Biochemist: What are the starting sequences?

Structural biologist: The target is an ApaG domain from Martelella: MLFCARTRDIEVKVEPLFQTDLSRPQDNCYVWSCSVEVINHGDRRICIVARHWHAADEFGLVRDFGDSATVIGQPVLDPGQHFQYRSAGPLKTPSGVMFGHCLMQMEDGELLEIALPGCSLDSPYAGHRMN

The binder is an antibody Fv: VH: DVQLQESGPSLVKPSQTLSLTCSVTGDSDTDDVWSWIRKFPGNRLEYMGFVFSSGIAVYNPSLKSRISITRDTSKNQYYLDLNSVTTEDTATYYCANHNGTYWGQGTLVTVSA VL: DIVLTQSPATLSVTPGNSVSLSCRASQSIDNLLHWYQQKSHESPRLLIKYASNLASGIPSRFSGSGSGTDFTLSINSVETEDFGMYFCQQKRFPPYTFGGGTKLEIK

Predicted complex (target, then binder):
């Protein structure tokens, strides 16, 4: 499922994919891989300097998702350019919510927080029904 | 120009549900995340939770069993419901965008028998 | 939850003098520390984002510094309009907690 959000002229798209082969439900480990695309629709150059991603489990406990920190390579996006990357991390419950932001820096040094869309993480194990 | 305004009752009895509305006007229709914060007597601020444009919400765990934050996209309104209130829920309630650049005026809600 | 400890609780100053306000986090929050001002009967106003980045429309006499756990808000040459409450907020780990505040008052 594709989730989208926009802040000013910057668009963020996230596609979470459940990783059946990496997950261990018997150990309360439900692994997700997220494909992220950041698109610069604006008329100014931006630089992605950090990301801070979180996941909330079914009990409301929030943890970092993947490697929250400085974005490797710190990609620069000219007008019309886009950048894609992938992040992965576990949940301790069959379902949860992913959220967070990317930190962007404009040419003049201004820092801008670009919110990720809130993403529902509903694994195949998120149900109580048989069949 | 973005303007936020909280509305709702100023007095609520213990055990009832506190319900507030945040009305947003202006060109912030592209902001995707909206928050509720409250200020207790004695100047203590508490971040209550936030809601995405999709309707997905994230709550402060201390409030999780009692809180609901929702939205109506057709009215550009955001709602706070806090169940089973006590006198300890007496506070000034604010709505704000996630970045904290726009805040409502705040509304004082007193919980008293 | 991350606890933010602000000190002093009250700071009295004569206009024209400079002051520094402290915020300490119970664990590292990198640079994700914001400063707000709140005057009587007003809503909070964002002053500093990401520890040191001045928010739009805020006078240059305000500045912020620090990273990790120790943060400082500085006001150079305090003006009468600066009196009020000052709060720090962390946005590294939900819930996004606030400090207890520092009251800046006229001496």
């Amino acid at each position: 499922m594709l989730f989208c959000a926009r802040t000013r002229d910057i668009e963020v798209k996230v596609e979470p994919l459940f990783q059946t082969d990496l997950s261990r439900p018997q150990d309360n480990c439900y692994v997700w891989s997220c494909s992220v695309e950041v698109i610069n629709h604006g008329d100014r150059r931006i630089c992605i300097v950090a990301r801070h991603w979180h996941a909330a489990d079914e009990f409301g406990l929030v943890r970092d998702f993947g490697d929250s920190a400085t974005v490797i390579g710190q990609p620069v996006l000219d007008p019309g350019q886009h950048f894609q990357y992938r992040s992965a991390g576990p949940l301790k419950t069959p379902s949860g919510v992913m959220f967070g932001h990317c930190l962007m820096q404009m040419e003049d040094g201004e820092l801008l927080e670009i919110a990720l869309p809130g993403c529902s993480l509903d694994s195949p194990y998120a149900g109580h029904r048989m069949n | 120009d973005v303007q936020l305004q909280e509305s709702g009752p100023s007095l609520v009895k213990p055990s009832q549900t506190l319900s507030l509305t945040c009305s947003v006007t202006g060109d912030s229709d592209t902001d995707d995340v909206w928050s509720w914060i409250r200020k207790f007597p004695g100047n203590r601020l508490e971040y209550m939770g936030f809601v995405f444009s999709s309707g997905i919400a994230v709550y402060n765990p201390s409030l999780k069993s009692r809180i609901s934050i929702t939205r109506d996209t057709s009215k550009n309104q955001y709602y706070l419901d806090l169940n089973s209130v006590t006198t300890e829920d007496t506070a000034t309630y604010y709505c704000a965008n996630h970045n904290g650049t726009y805040w409502g005026q705040g509304t004082l809600v007193t919980v008293s028998a | 939850d991350i606890v933010l400890t602000q000190s002093p609780a009250t700071l009295s100053v004569t206009p024209g003098n400079s002051v520094s306000l402290s915020c300490r986090a119970s664990q590292s929050i990198d640079n994700l520390l914001h400063w707000y001002q709140q005057k009587s009967h007003e809503s909070p106003r964002l002053l500093i984002k990401y520890a040191s980045n001045l928010a739009s429309g805020i006078p240059s006499r305000f500045s912020g510094s620090g990273s990790g756990t120790d943060f400082t808000l500085s006001i150079n040459s305090v003006e009468t309009e600066d009196f009020g409450m000052y709060f720090c907020q962390q946005k590294r780990f939900p819930p996004y907690t606030f400090g207890g505040g520092t009251k800046l008052e006229i001496k």

Biochemist: Where does it sit?

Structural biologist: Mainly across the target's strands, with CDR-H2 over Phe99, CDR-L2 over Leu103 and Leu111, and CDR-L3 by His52, His54 and Asp64. All structures and binding effects here are computed, not measured. H: and L: mark the antibody's heavy and light chains, each numbered sequentially; unprefixed residues are the target's.

Biochemist: The first candidate is L:p.Tyr50Asp. This CDR-L2 tyrosine rests on Leu103 and Leu111 and hydrogen-bonds to Glu113. Would the substitution change predicted binding?

Structural biologist: Yes, it is much weaker, with no reliable placement on the target. Aspartate probably fails to cover the leucines and brings a negative charge near Glu113.

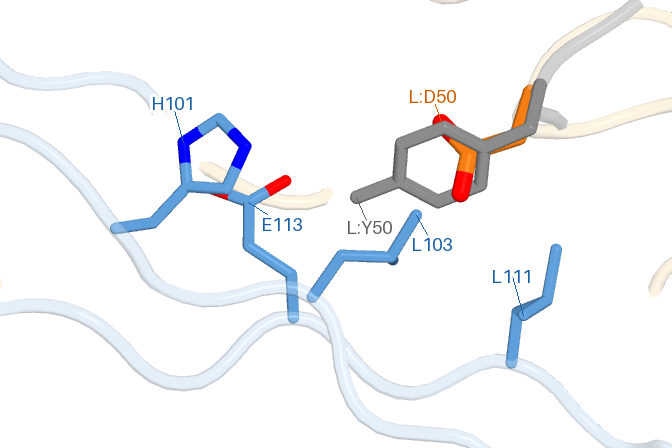
L:p.Tyr50Asp laid onto the earlier pose by Leu103, Leu111 and Glu113, with the old side chain gray, the new orange and target residues blue. Each close-up shows one of several predicted models, with close polar atoms joined by dashes; some don't hold up in repeat predictions, and the text doesn't count them.

Biochemist: Next, L:p.Tyr50Thr joins H:p.Phe50Tyr, H:p.Phe52Leu and H:p.Ile56Trp in CDR-H2. Both phenylalanines touch Phe99, H:Phe52 also meets Pro117 and Gly118, and H:Ile56 lies against Val97, Cys119 and Ser120. Improvement or regression?

Structural biologist: A large predicted regression, again without a trustworthy pose. Losing the tyrosine could suffice, though tryptophan may also crowd its site.

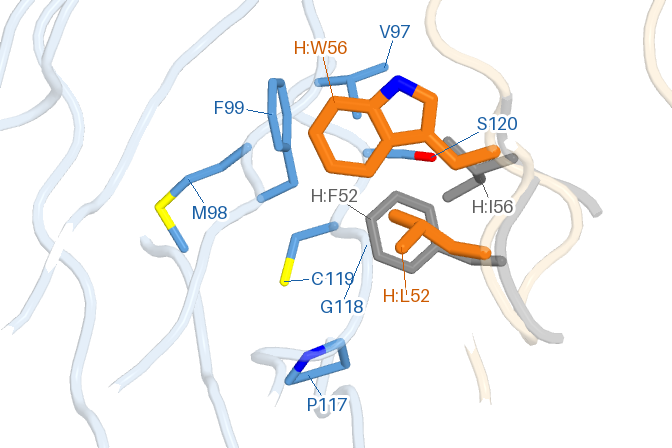
H:p.Ile56Trp and H:p.Phe52Leu laid onto the earlier pose, near Val97, Phe99 and Gly118.

Biochemist: Consider H:p.Phe52Ser and L:p.Tyr50Asn with L:p.Arg92His. That CDR-L3 arginine leans on His52, salt-bridges Asp64 and hydrogen-bonds to His54 through its backbone. Does this improve binding?

Structural biologist: No, predicted binding worsens and the antibody shifts position. H:Ser52 hydrogen-bonds to Glu113, L:Asn50 grazes Asp108, and L:His92 makes a backbone hydrogen bond with Gln105. Stripping out aromatic packing and a charge pair together probably unseats it.

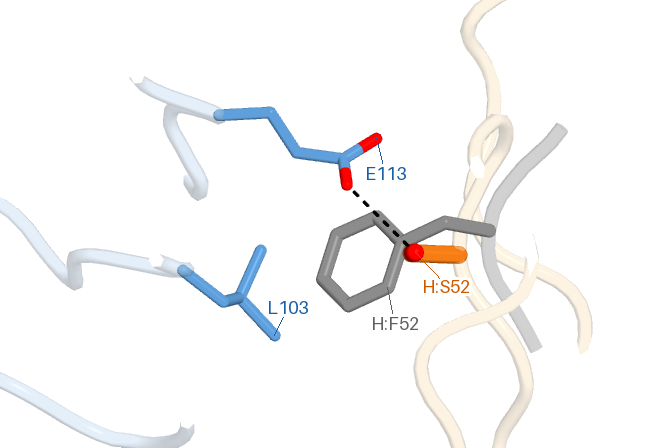
H:p.Phe52Ser near Leu103 and Glu113, with the old binder laid onto the new pose.

Biochemist: In CDR-L3, L:Phe93 only brushes Asp64. Would L:p.Phe93Leu bind any differently from the running best, still the starting design?

Structural biologist: Yes, more strongly in the prediction, so it becomes the running best. Leucine settles against His54 and Val62, where its smaller, branched shape seems to fit better. That apparently outweighs losing the L:Lys91 salt bridge to Glu113, the L:Lys49 hydrogen bond to Leu111 and the L:Pro94 contact with His54.

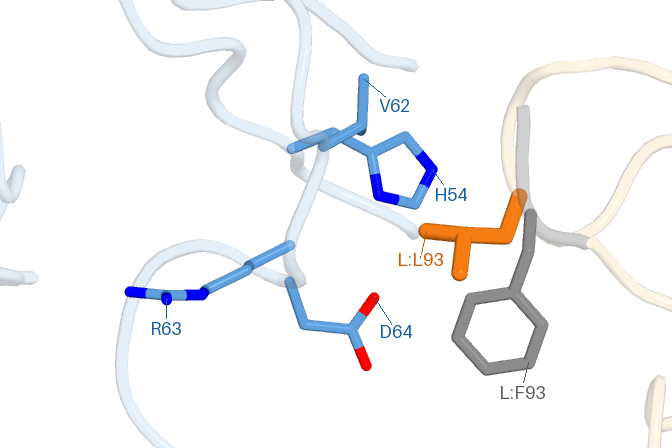
L:p.Phe93Leu beside His54, Val62 and Asp64.

Biochemist: On that background come H:p.Phe52Tyr over Phe99, L:p.Arg92Ile at the Asp64 salt bridge, and L:p.Leu32Phe, whose CDR-L1 leucine touches His52. A gain or a loss?

Structural biologist: A predicted loss, despite added contacts. H:Tyr52 hydrogen-bonds to the Gly100 and Leu116 backbones, and L:Phe32 extends to Ala50, His101 and Leu103. L:Ile92 keeps His52 and His54 but cannot pair with Asp64, a plausible cause that this combination doesn't isolate.

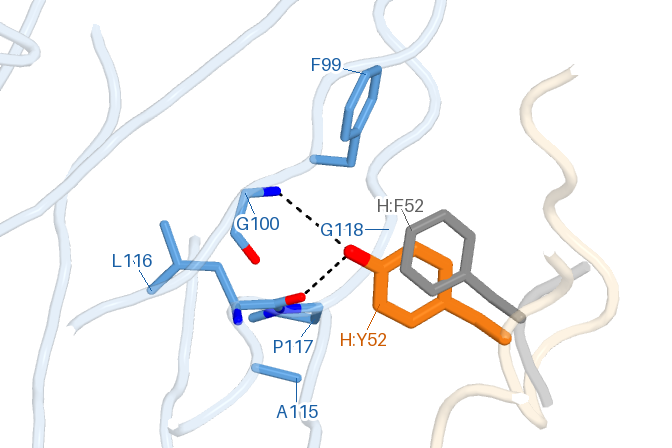
H:p.Phe52Tyr among Phe99, Gly100, Leu116 and Pro117.

Biochemist: Take H:p.Thr30Ile, H:p.Phe50Leu, L:p.Asn31Thr and L:p.Leu93Met. The old residues respectively contact Thr7 and Arg8, lie on Phe99, skim Leu103, and meet His54 and Val62. Does that help?

Structural biologist: No, it's computed as roughly neutral and isn't kept. The first three lose steady contact, while L:Met93 lies on His54 and Arg63. The regained L:Lys49 and L:Pro94 contacts may compensate.

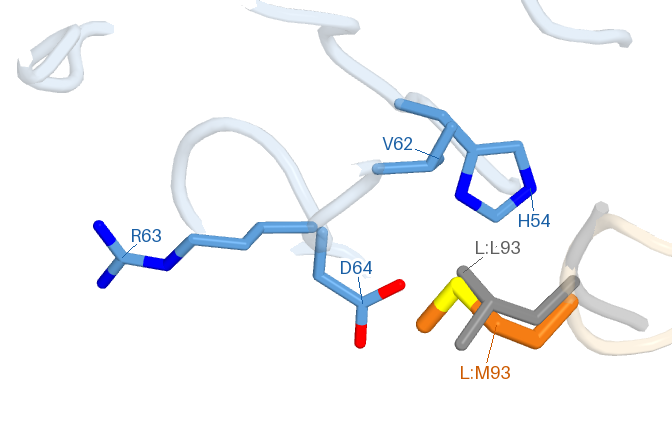
L:p.Leu93Met beside His54, Val62 and Arg63.

Biochemist: H:p.Val33Ile, H:p.Ala57Pro and L:p.Ser52Thr alter residues with no stable target contact, while L:p.Asn53Gln lengthens a CDR-L2 residue resting on Leu111. Any difference from the running best?

Structural biologist: Essentially none is predicted, so the running best stays. L:Gln53 hydrogen-bonds to the Gly109 and Leu111 backbones and lies along Glu110 and Leu111. H:Ile33 grazes Ala115, and the others stay clear. The contacts don't explain the lack of gain.

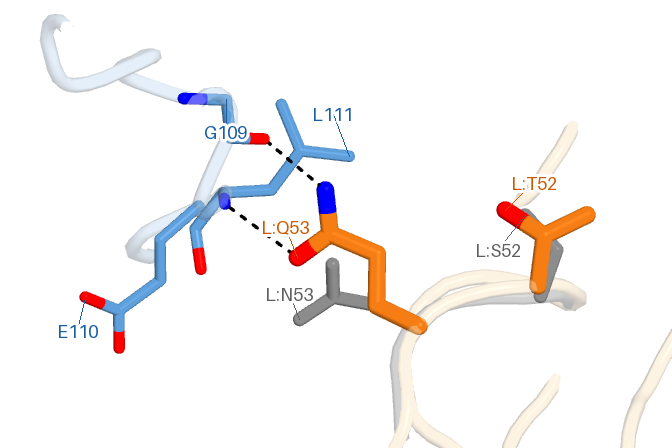
L:p.Asn53Gln and L:p.Ser52Thr near Gly109, Glu110 and Leu111.

Biochemist: H:p.Phe52Pro and H:p.Ile56Glu change the packing around Phe99 and Val97. With them come L:p.Tyr50Leu, over the leucines, and L:p.Asp30Asn, at a faint His52 contact. Improvement or regression?

Structural biologist: A predicted regression, in a different pose. H:Pro52 moves to Glu113, H:Glu56 to His52 and His54, and L:Leu50 to Asp108, while L:Asn30 is out of contact. A charge probably suits the Val97 patch poorly, and leucine cannot supply tyrosine's hydrogen bond.

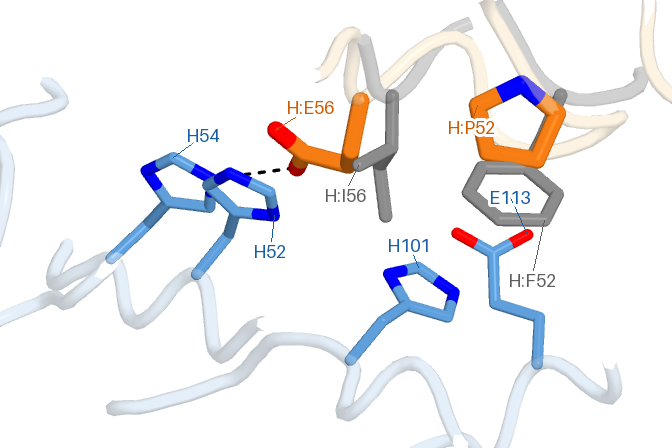
H:p.Ile56Glu and H:p.Phe52Pro near His52, His54 and Glu113, with the old binder laid onto the new pose.

Biochemist: Now L:p.Arg92Lys, at the Asp64 salt bridge, joins H:p.Ser54Asp, whose serine just reaches Gly118, and H:p.Ala57Thr and L:p.Ser52Asn, both away from the target. Is binding improved?

Structural biologist: No, it's predicted to be far worse, and no dependable pose emerges. Lysine might miss Asp64, or aspartate might be costly to bury near Gly118, but these effects can't be separated here.

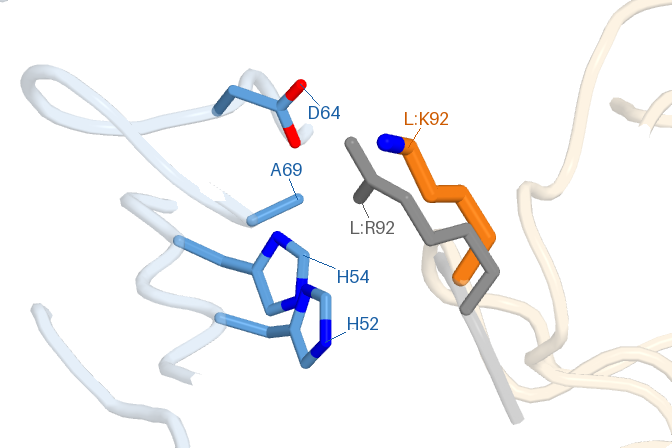
L:p.Arg92Lys with His52, His54 and Asp64.

Biochemist: Another candidate combines H:p.Phe52Met, over Phe99, Pro117 and Gly118, with L:p.Asn53Gln on Leu111, L:p.Asn31Ile at the edge of Leu103, and H:p.Asp31Asn, out of contact. Would it bind differently?

Structural biologist: Yes, more strongly by prediction, and all four enter the running best. H:Met52 keeps Phe99 and Gly118, L:Gln53 repeats its backbone hydrogen bonds, L:Ile31 brushes Leu103 and Leu111, and H:Asn31 stays clear. H:Ile56 also gains Gly118. Flexible methionine may let the loop settle, but no single substitution can take the credit, and the glutamine previously appeared in a neutral candidate.

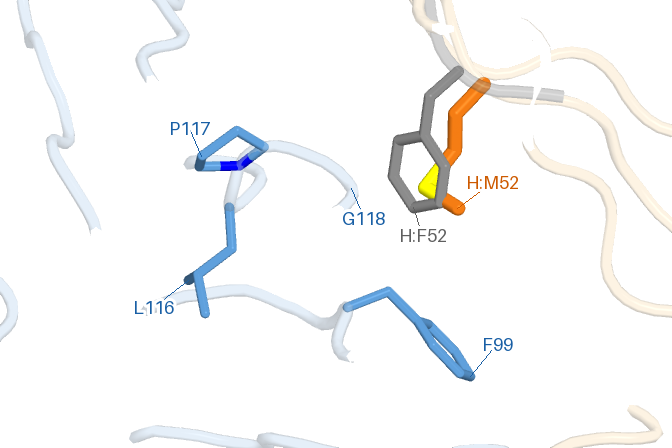
H:p.Phe52Met by Phe99, Pro117 and Gly118.

Biochemist: What about L:p.Arg92Lys alone, keeping the positive charge opposite Asp64? A step forward or back?

Structural biologist: A predicted step back. Lysine retains the His52 packing and the backbone hydrogen bond to His54, but the salt bridge disappears. Charge alone seems insufficient: Asp64 probably needs arginine's reach and broad guanidinium group.

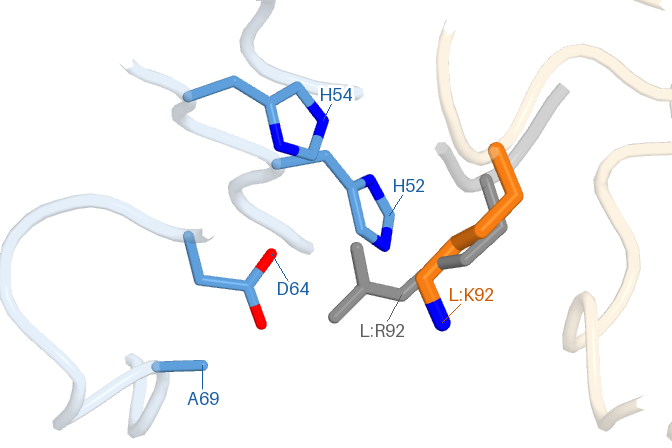
L:p.Arg92Lys as a single substitution, near His52, His54 and Asp64.

Biochemist: H:p.Val58Ile enlarges a CDR-H2 residue on Phe99. It comes with H:p.Val33Ile in CDR-H1 and H:p.Thr101Gly in CDR-H3, where neither old residue holds the target. Does this improve binding?

Structural biologist: Yes, in the prediction, and all three join the running best. H:Ile58 stays on Phe99, H:Ile33 skims Ala115, and H:Gly101 makes no steady contact. Elsewhere, H:Asp29 gains a salt bridge to Arg8 and H:Asn31 meets Ala115. Fuller packing or a repositioned CDR-H1 could be responsible.

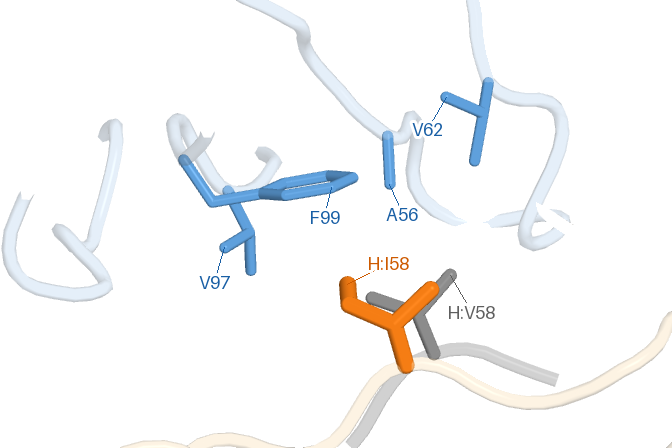
H:p.Val58Ile near Val62, Val97 and Phe99.

Biochemist: Then there are H:p.Asn31His, whose asparagine now touches Thr7 and Ala115, and H:p.Ile58Met on Phe99, plus L:p.Asp30Thr and L:p.Tyr96Trp, at glancing contacts with His52 and Phe99 respectively. Would binding change?

Structural biologist: Yes, it's modelled as much weaker. H:Met58 keeps Phe99, but the other three lose touch. The Arg8 salt bridge goes too, as does the L:Leu93 contact with His54. Bulkier rings may disturb both loops.

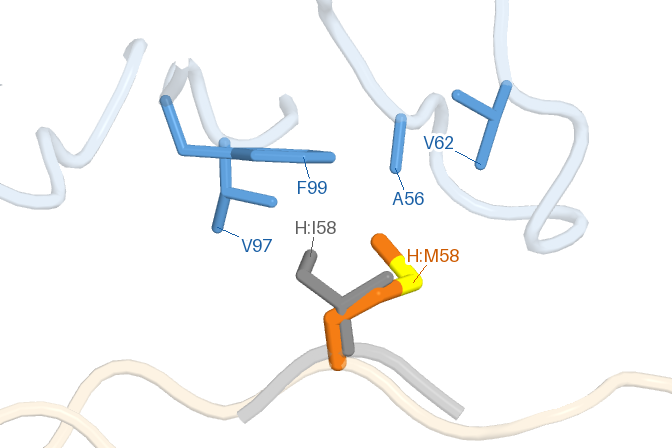
H:p.Ile58Met near Val62, Val97 and Phe99.

Biochemist: H:p.Met52Ser shortens the side chain on Phe99 and Gly118, H:p.Ser53Trp enlarges its noncontacting neighbour, and L:p.Tyr50Lys puts a positive charge by the leucines and Glu113. Improvement or regression?

Structural biologist: A large predicted regression, with the antibody repositioned. H:Ser52 and H:Trp53 hydrogen-bond to Glu113, while L:Lys50 salt-bridges Asp108. These polar contacts apparently cannot replace the original hydrophobic packing.

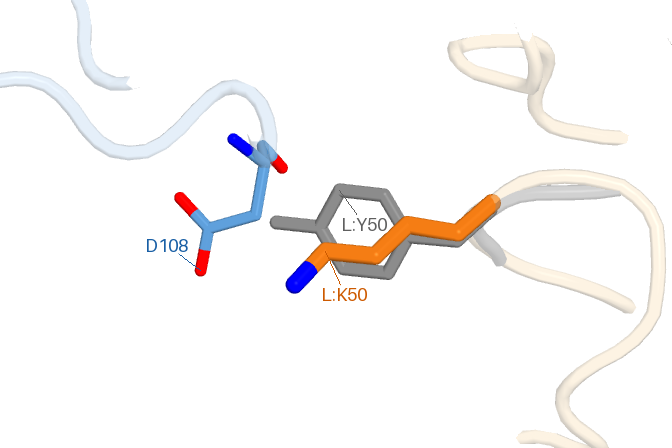
L:p.Tyr50Lys by Asp108, with the old binder laid onto the new pose.

Biochemist: Which design comes out best overall?

Structural biologist: The one carrying H:p.Asp31Asn, H:p.Val33Ile, H:p.Phe52Met, H:p.Val58Ile, H:p.Thr101Gly, L:p.Asn31Ile, L:p.Asn53Gln and L:p.Phe93Leu. It has a confidently modelled interface and is predicted to bind far better than the start.

Its sequence is: VH: DVQLQESGPSLVKPSQTLSLTCSVTGDSDTNDIWSWIRKFPGNRLEYMGFVMSSGIAIYNPSLKSRISITRDTSKNQYYLDLNSVTTEDTATYYCANHNGGYWGQGTLVTVSA VL: DIVLTQSPATLSVTPGNSVSLSCRASQSIDILLHWYQQKSHESPRLLIKYASQLASGIPSRFSGSGSGTDFTLSINSVETEDFGMYFCQQKRLPPYTFGGGTKLEIK

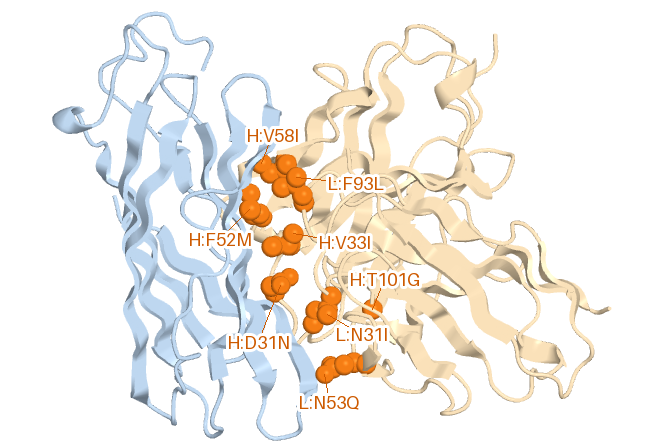
The final complex, target pale blue and binder pale orange, with side chains that differ from the start as orange spheres.

Biochemist: So what does this target want from a binder?

Structural biologist: The predictions favor hydrophobic cover around Phe99 and Val97, supplied by H:Phe50, H:Met52, H:Ile56 and H:Ile58. They favor L:Tyr50, whose ring covers Leu103 and Leu111 while its hydroxyl meets Glu113. Every candidate replacing it fares worse, though only aspartate appears alone. Single substitutions also support arginine over lysine at L:92, facing Asp64, and leucine over phenylalanine at L:93, against His54.

At the rim, the best model pairs H:Asp29 with Arg8, L:Lys49 with Glu110, and L:Gln53 with the Gly109 and Leu111 backbones, though their separate worth is unknown. The predictions argue against losing the tyrosine or arginine and, less certainly, against serine or proline at H:52 and a charged or very bulky residue at H:56. Extra hydrogen bonds seem a poor trade for the packing and the salt bridge that hold this pose.